Scientist: The target is a DUF4160 domain-containing protein from Candidatus Methanomethylicaceae, possibly just one domain of it: MPILYARFFLNGGDLYSKAKEVASSLNYAVASEDPGKGYIHLHKKDSGRTAHLHLYIGSGKDRGIAVEVRPGDEGLYMDYARQFIDGLKKAVG

The starting nanobody, numbered sequentially like the target, is: QVQLQESGGGLVQAGGSLRLSCAASGSIRYIYFAGWYRQAPGKQRELVAHSEPGDTTFYADSVKGRFTISRDNAKNTVYLQMNSLKPEDTAVYYCNALIQGGDGDVGYYWGQGTQVTVSS

Backbone model:
């Protein structure tokens, strides 16, 4: 499955907002979002290609997040999903 | 507390059909996506079919045209219709799903698995 799942505890803010901060710090642009569903589609240019991450974000302080790379893209972009989760771990820290 | 339970597995002759069901129970707001995996003895678990938001589906090459993933949101149930079954489809089939619970949490869940055995 081309998805990474993790859970976080936050002392301030919410996981959705923190994920947007991390996305900006990693040079992702927001392609689309649906805050009511906790959904964000991110993209990032990589030398003539575009990486796409799909985020599914729990509300509140102790919530789950999934970062999806669509099936068929995982060989190219799973490292980007891992880097995003690692960035989120550092930011929540 | 969300749980997934598979059913519909069994023994079937080659060329036959089975329909697997995966029922999600608990306080569920959305099933974002769901997938079916299988694992034969001595092999790694492999993705069989995956349904994403926006009606996008993925099928492993070995099952394209024979298997169909679907869901009934009113019943919080995901199905795998398996037609033209072959002995190489013999495996334990697991469902998984990414689900927003009624409290807003997002969880990633696996079922316990259901055995499918296809005899020649």
């Amino acid at each position: 499955m081309p998805i990474l799942y993790a859970r976080f505890f936050l002392n301030g803010g919410d996981l959705y907002s923190k994920a947007k901060e991390v996305a900006s710090s990693l040079n992702y642009a927001v392609a689309s979002e649906d805050p009511g569903k906790g959904y964000i589609h991110l993209h990032k240019k990589d030398s003539g290609r575009t990486a796409h991450l799909h985020l599914y974000i729990g509300s509140g302080k102790d919530r789950g997040i999934a970062v999806e790379v669509r099936p068929g893209d995982e060989g190219l972009y799973m490292d980007y999903a891992r880097q995003f989760i690692d960035g989120l771990k550092k930011a929540v820290g | 507390q969300v749980q997934l339970q598979e059913s519909g597995g069994g023994l079937v002759q080659a060329g036959g059909s089975l329909r697997l069901s995966c029922a999600a129970s608990g306080s569920i707001r959305y099933i974002y996506f769901a997938g079916w995996y299988r694992q034969a003895p001595g092999k790694q678990r492999e993705l069989v079919a995956h349904s994403e938001p926006g009606d996008t589906t993925f099928y492993a090459d070995s099952v394209k045209g024979r298997f169909t993933i679907s869901r009934d949101n009113a019943k919080n149930t995901v199905y795998l219709q398996m037609n033209s079954l072959k002995p190489e489809d013999t495996a334990v089939y697991y469902c998984n799903a990414l689900i927003q619970g009624g409290d807003g949490d997002v969880g990633y869940y696996w079922g316990q698995g259901t055995q499918v055995t296809v005899s020649s």

Colleague: All structures and binding effects here are computed predictions, not measurements.

Scientist: Take R29H with G107D. Binder Arg29 in CDR1 has no stable contact, and Gly107 in CDR3 grazes target Tyr5. What outcome is expected?

Colleague: Binding is likely much impaired. No reliable pose emerges, and neither substitution can be blamed individually.

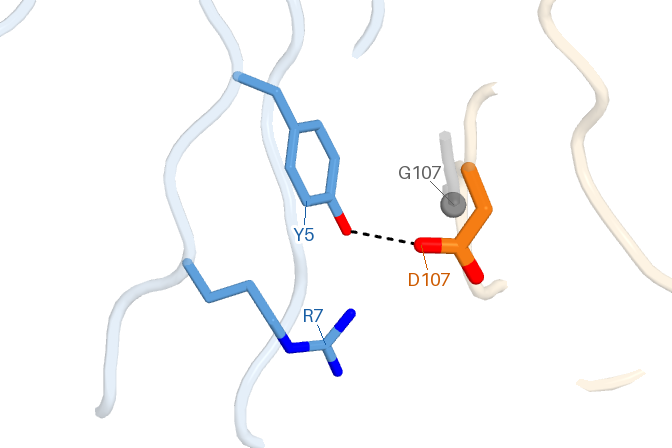
G107D near target Tyr5 and Arg7, with the old side chain gray, the new one orange and target residues blue. These views use one predicted model apiece and draw its polar contacts as dashes; the discussion ignores those that don't recur across predictions.

Scientist: Binder Asp103 in CDR3 brushes target Ser59. Does D103W make a stronger partner?

Colleague: No, a far weaker one is predicted. Tryptophan finds no lasting contact, while binder Asp105 loses its salt bridge to target Arg7 and its hydrogen bond to the Gly64 backbone. The bulky ring may distort the loop.

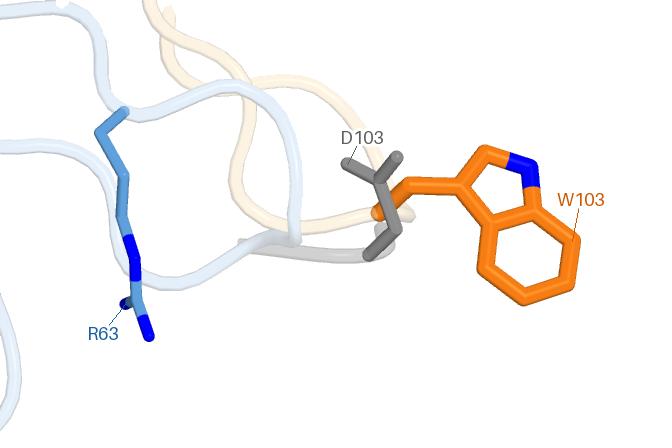
D103W with target Arg63.

Scientist: Would G107L, at the glycine beside target Tyr5, loosen the hold?

Colleague: Yes, greatly, in the model. Leucine only skims target Tyr5, Arg7 and Asp62. Both Asp105 bonds disappear again, and binder Val106 leaves target Tyr56, suggesting that a side chain here displaces its neighbors.

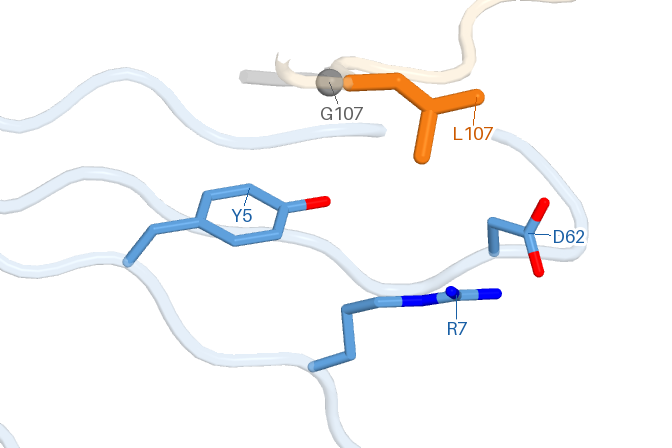
G107L with target Tyr5, Arg7 and Asp62.

Scientist: If that glycine becomes proline, G107P, do we lose affinity?

Colleague: Yes, predicted affinity falls sharply, with no dependable pose. Every replacement tried here fares badly, so the loop probably needs glycine's small size or backbone freedom.

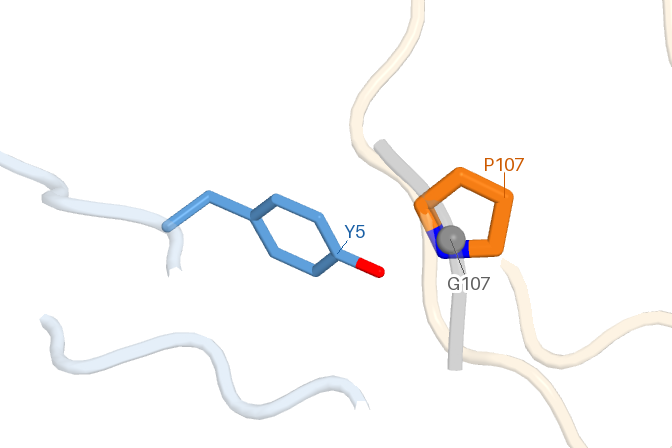
G107P with target Tyr5.

Scientist: Binder Pro53 in CDR2 grazes target Tyr56, and Tyr108 in CDR3 rests on target Ile3 and Tyr5. Would P53I with Y108F be a step backward?

Colleague: Yes, modelled binding worsens. Isoleucine packs against target Tyr56 and phenylalanine against Met1 and Tyr5, but the Ile3 contact goes. Binder Tyr37 also loses its hydrogen bond to the Met1 backbone. Those losses may outweigh the gains.

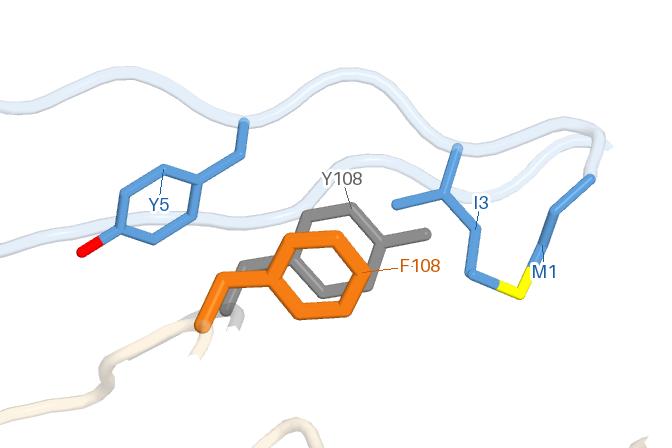
Y108F with target Met1, Ile3 and Tyr5.

Scientist: Now pair Y108F with G54L, at a CDR2 glycine with no regular contact. What is the forecast?

Colleague: Likely impaired, so the starting sequence remains the working design. Neither new side chain settles against the target, and losing position 108's packing is a plausible cause.

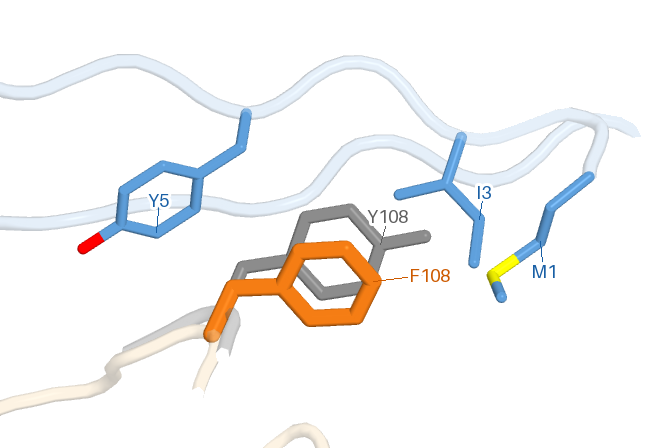
Y108F beside target Met1, Ile3 and Tyr5.

Scientist: Binder Leu98 in CDR3 lies against target Tyr56 and Ala66. Does L98G give a stronger partner?

Colleague: Yes, a stronger one is predicted, and this becomes the working design. Glycine makes no steady contact, but binder Phe33 now reaches target Ala66, and framework Leu47 meets Pro2 and Pro71. Some contacts go, including binder Tyr30's with target Lys37. Removing leucine may let the surfaces settle together more comfortably.

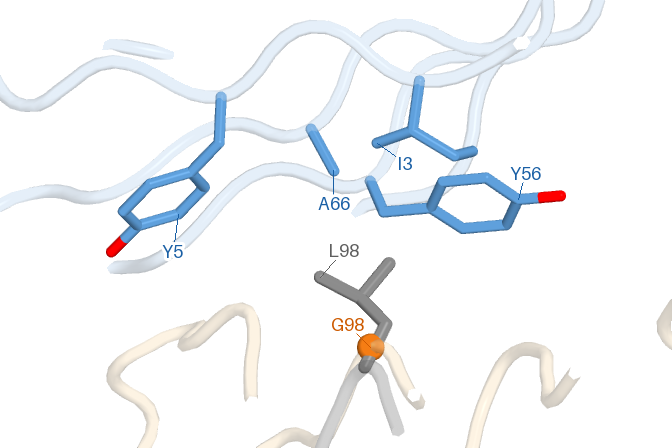
L98G with target Ile3, Tyr5, Tyr56 and Ala66.

Scientist: Would G98V with Y108F loosen that hold? Gly98 sits free, while Tyr108 still covers target Ile3 and Tyr5.

Colleague: Yes, it is expected to loosen. Phenylalanine adds target Met1. Valine takes up target Tyr56 and Ala66, just as binder Phe33 loses both, so they may compete for space. Binder His50's hydrogen bond to target Glu68 also breaks.

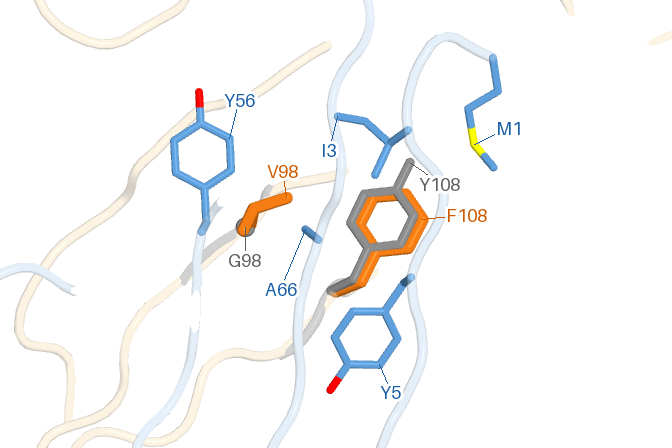
G98V and Y108F with target Met1, Ile3, Tyr5, Tyr56 and Ala66.

Scientist: With Gly98 in place, Pro53 packs against target Tyr56, and Tyr108 against Ile3 and Tyr5. Do P53I and Y108F cost affinity here?

Colleague: No, predicted affinity rises, and both join the working design. Isoleucine spans target Tyr39 and Tyr56, while phenylalanine covers Met1, Ile3 and Tyr5, nonpolar side chains suiting these hydrophobic and aromatic surfaces. Binder Tyr30 regains target Lys37. The same pair hurt alongside Leu98, so its benefit apparently depends on the room glycine leaves.

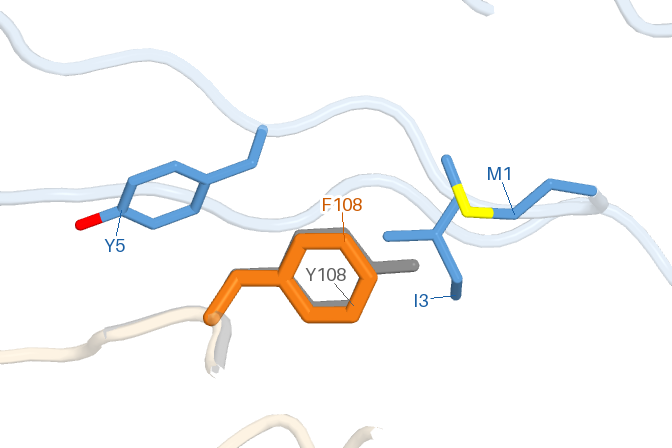
Y108F against target Met1, Ile3 and Tyr5.

Scientist: Binder Phe33 in CDR1 contacts target Ile3, Tyr56 and Ala66. Is F33V a step backward?

Colleague: Yes, a large one by prediction, leaving no trustworthy pose. Valine is probably too short to bridge that patch.

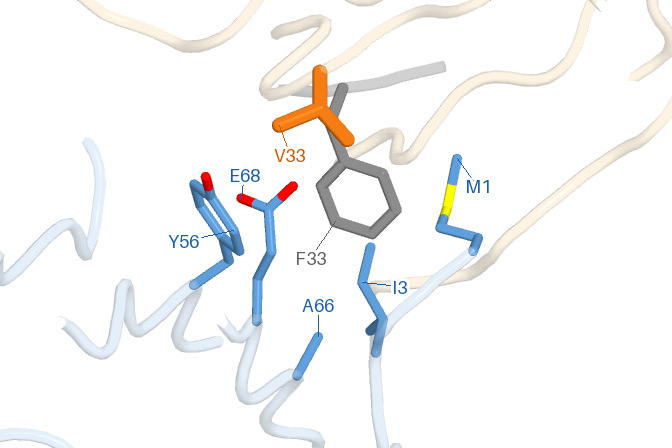
F33V with target Met1, Ile3, Tyr56, Ala66 and Glu68.

Scientist: How should D103W with F108Y compare with the working design? Asp103 skims target Ser59, and Phe108 covers Met1, Ile3 and Tyr5.

Colleague: Likely far worse. Tryptophan still only skims Ser59, tyrosine loses Tyr5, and binder Phe33 loses target Ala66. D103W was damaging alone, so the restored hydroxyl need not be responsible.

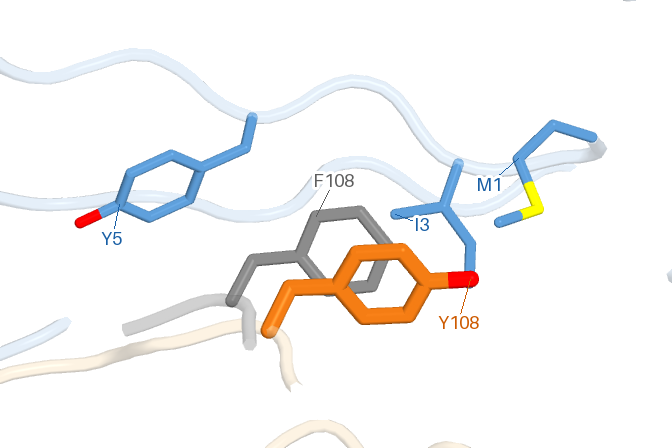
F108Y with target Met1, Ile3 and Tyr5.

Scientist: In CDR1, Tyr30 leans on target Lys37, while Tyr32 hydrogen-bonds to that lysine's backbone and touches target Tyr56. Do Y30F and Y32M make a stronger partner?

Colleague: No, a much weaker one in the model. Phenylalanine keeps Lys37 and methionine keeps Tyr56, but the hydrogen bond vanishes. That points toward Tyr32's hydroxyl, though this candidate cannot separate the substitutions.

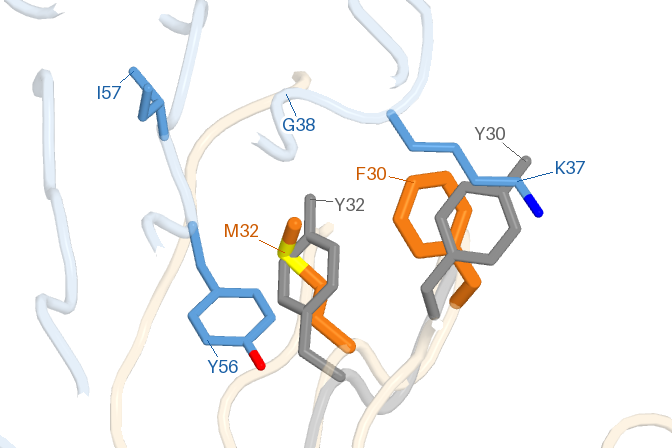
Y30F and Y32M with target Lys37, Gly38, Tyr56 and Ile57.

Scientist: Would D103I with V106Y loosen the hold? Asp103 brushes target Ser59. Val106 hydrogen-bonds through its backbone to target Tyr5 and nestles against Tyr56, Ile57 and Gly58.

Colleague: Yes, it is predicted to loosen severely, with no convincing pose. Tyrosine may overfill valine's niche, but losing Asp103 could also matter.

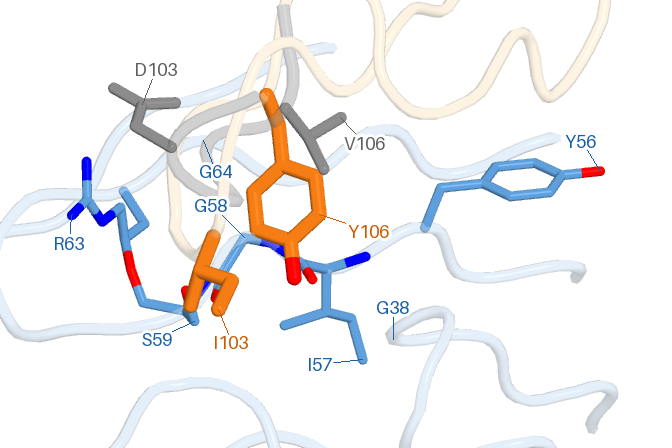
D103I and V106Y laid onto the earlier design's pose, with target Gly38, Tyr56, Ile57, Gly58, Ser59, Arg63 and Gly64.

Scientist: In CDR2, Glu52 sits against target Glu68, and Phe58 against target Pro71 and Gly72. Do we lose affinity with E52A and F58Y?

Colleague: No, we are predicted to gain it, and both enter the working design. Alanine only lightly meets target Tyr56 and Glu68, while tyrosine keeps phenylalanine's contacts. Relieving repulsion between two negative charges is a plausible reason, though neither substitution appears alone.

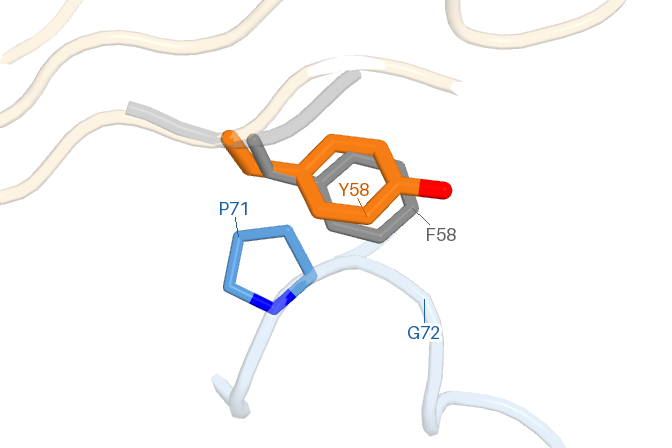
F58Y with target Pro71 and Gly72.

Scientist: Given Ala52's light touch on target Tyr56 and Glu68, would A52V be a step backward?

Colleague: Yes, computed binding worsens greatly. Valine presses against Tyr56, but binder Ile53 loses that residue and Phe33 loses target Ala66. The branched side chain seems to crowd out useful packing.

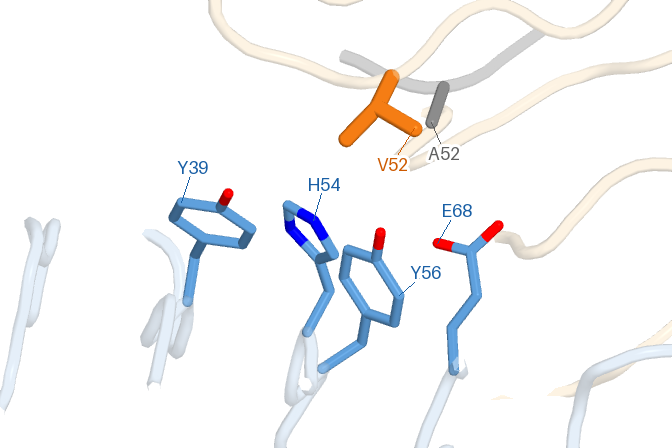
A52V with target Tyr39, His54, Tyr56 and Glu68.

Scientist: Neither Gly98 nor Gly101 in CDR3 keeps contact with the target. What is expected from G98V with G101L?

Colleague: Binding is likely impaired, so neither is kept. Leucine finds no partner. Valine takes target Ala66 as binder Phe33 loses it, and Ile53 leaves target Tyr39 and Tyr56. Crowding at position 98 again fits, although G101L may contribute.

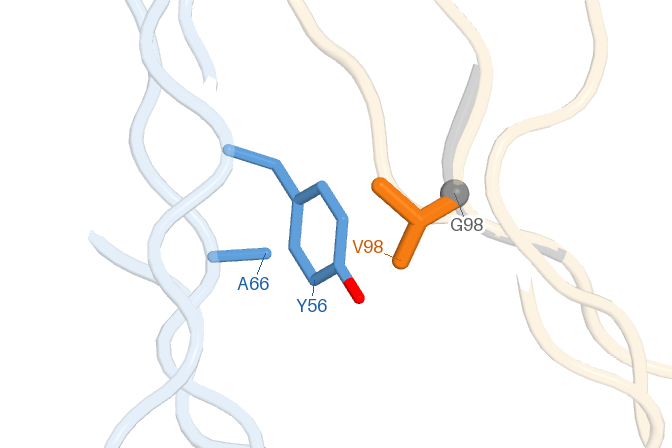
G98V with target Tyr56 and Ala66.

Scientist: Which design comes out best overall?

Colleague: The one carrying E52A, P53I, F58Y, L98G and Y108F. It has a confidently modelled interface and is predicted to bind far better than the start: QVQLQESGGGLVQAGGSLRLSCAASGSIRYIYFAGWYRQAPGKQRELVAHSAIGDTTYYADSVKGRFTISRDNAKNTVYLQMNSLKPEDTAVYYCNAGIQGGDGDVGFYWGQGTQVTVSS

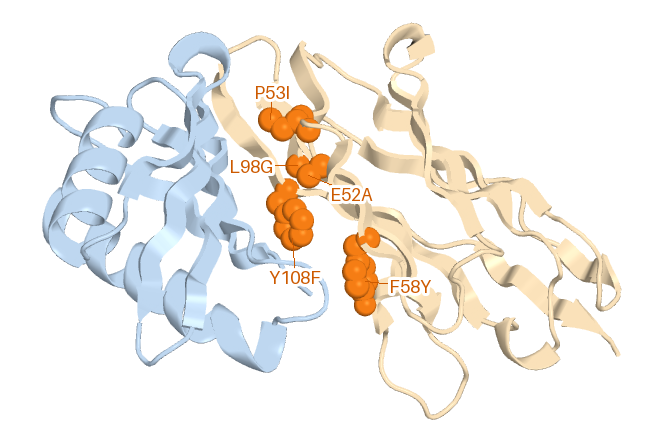
The final complex, with the target pale blue, the binder pale orange and side chains that differ from the start as orange spheres.

Scientist: So what does this target want from a binder?

Colleague: The predictions favor nonpolar coverage of its strands and first residue. Binder Phe33 spans target Ile3, Tyr56 and Ala66, Phe108 covers Met1, Ile3 and Tyr5, and Ile53 meets Tyr39 and Tyr56. Compact Val106 fits beside target Tyr56 to Gly58, and an aromatic ring at binder position 58 rests on target Pro71 and Gly72.

Polar anchors accompany that packing: binder Asp105 pairs with target Arg7, Tyr32 with the Lys37 backbone, and His50 with Glu68.

The predictions also favor glycine at binder positions 98 and 107, a small uncharged residue at 52, and keeping Asp103. Avoid shrinking Phe33, placing negative charge near target Glu68, or adding bulk that gains one contact while displacing its neighbors.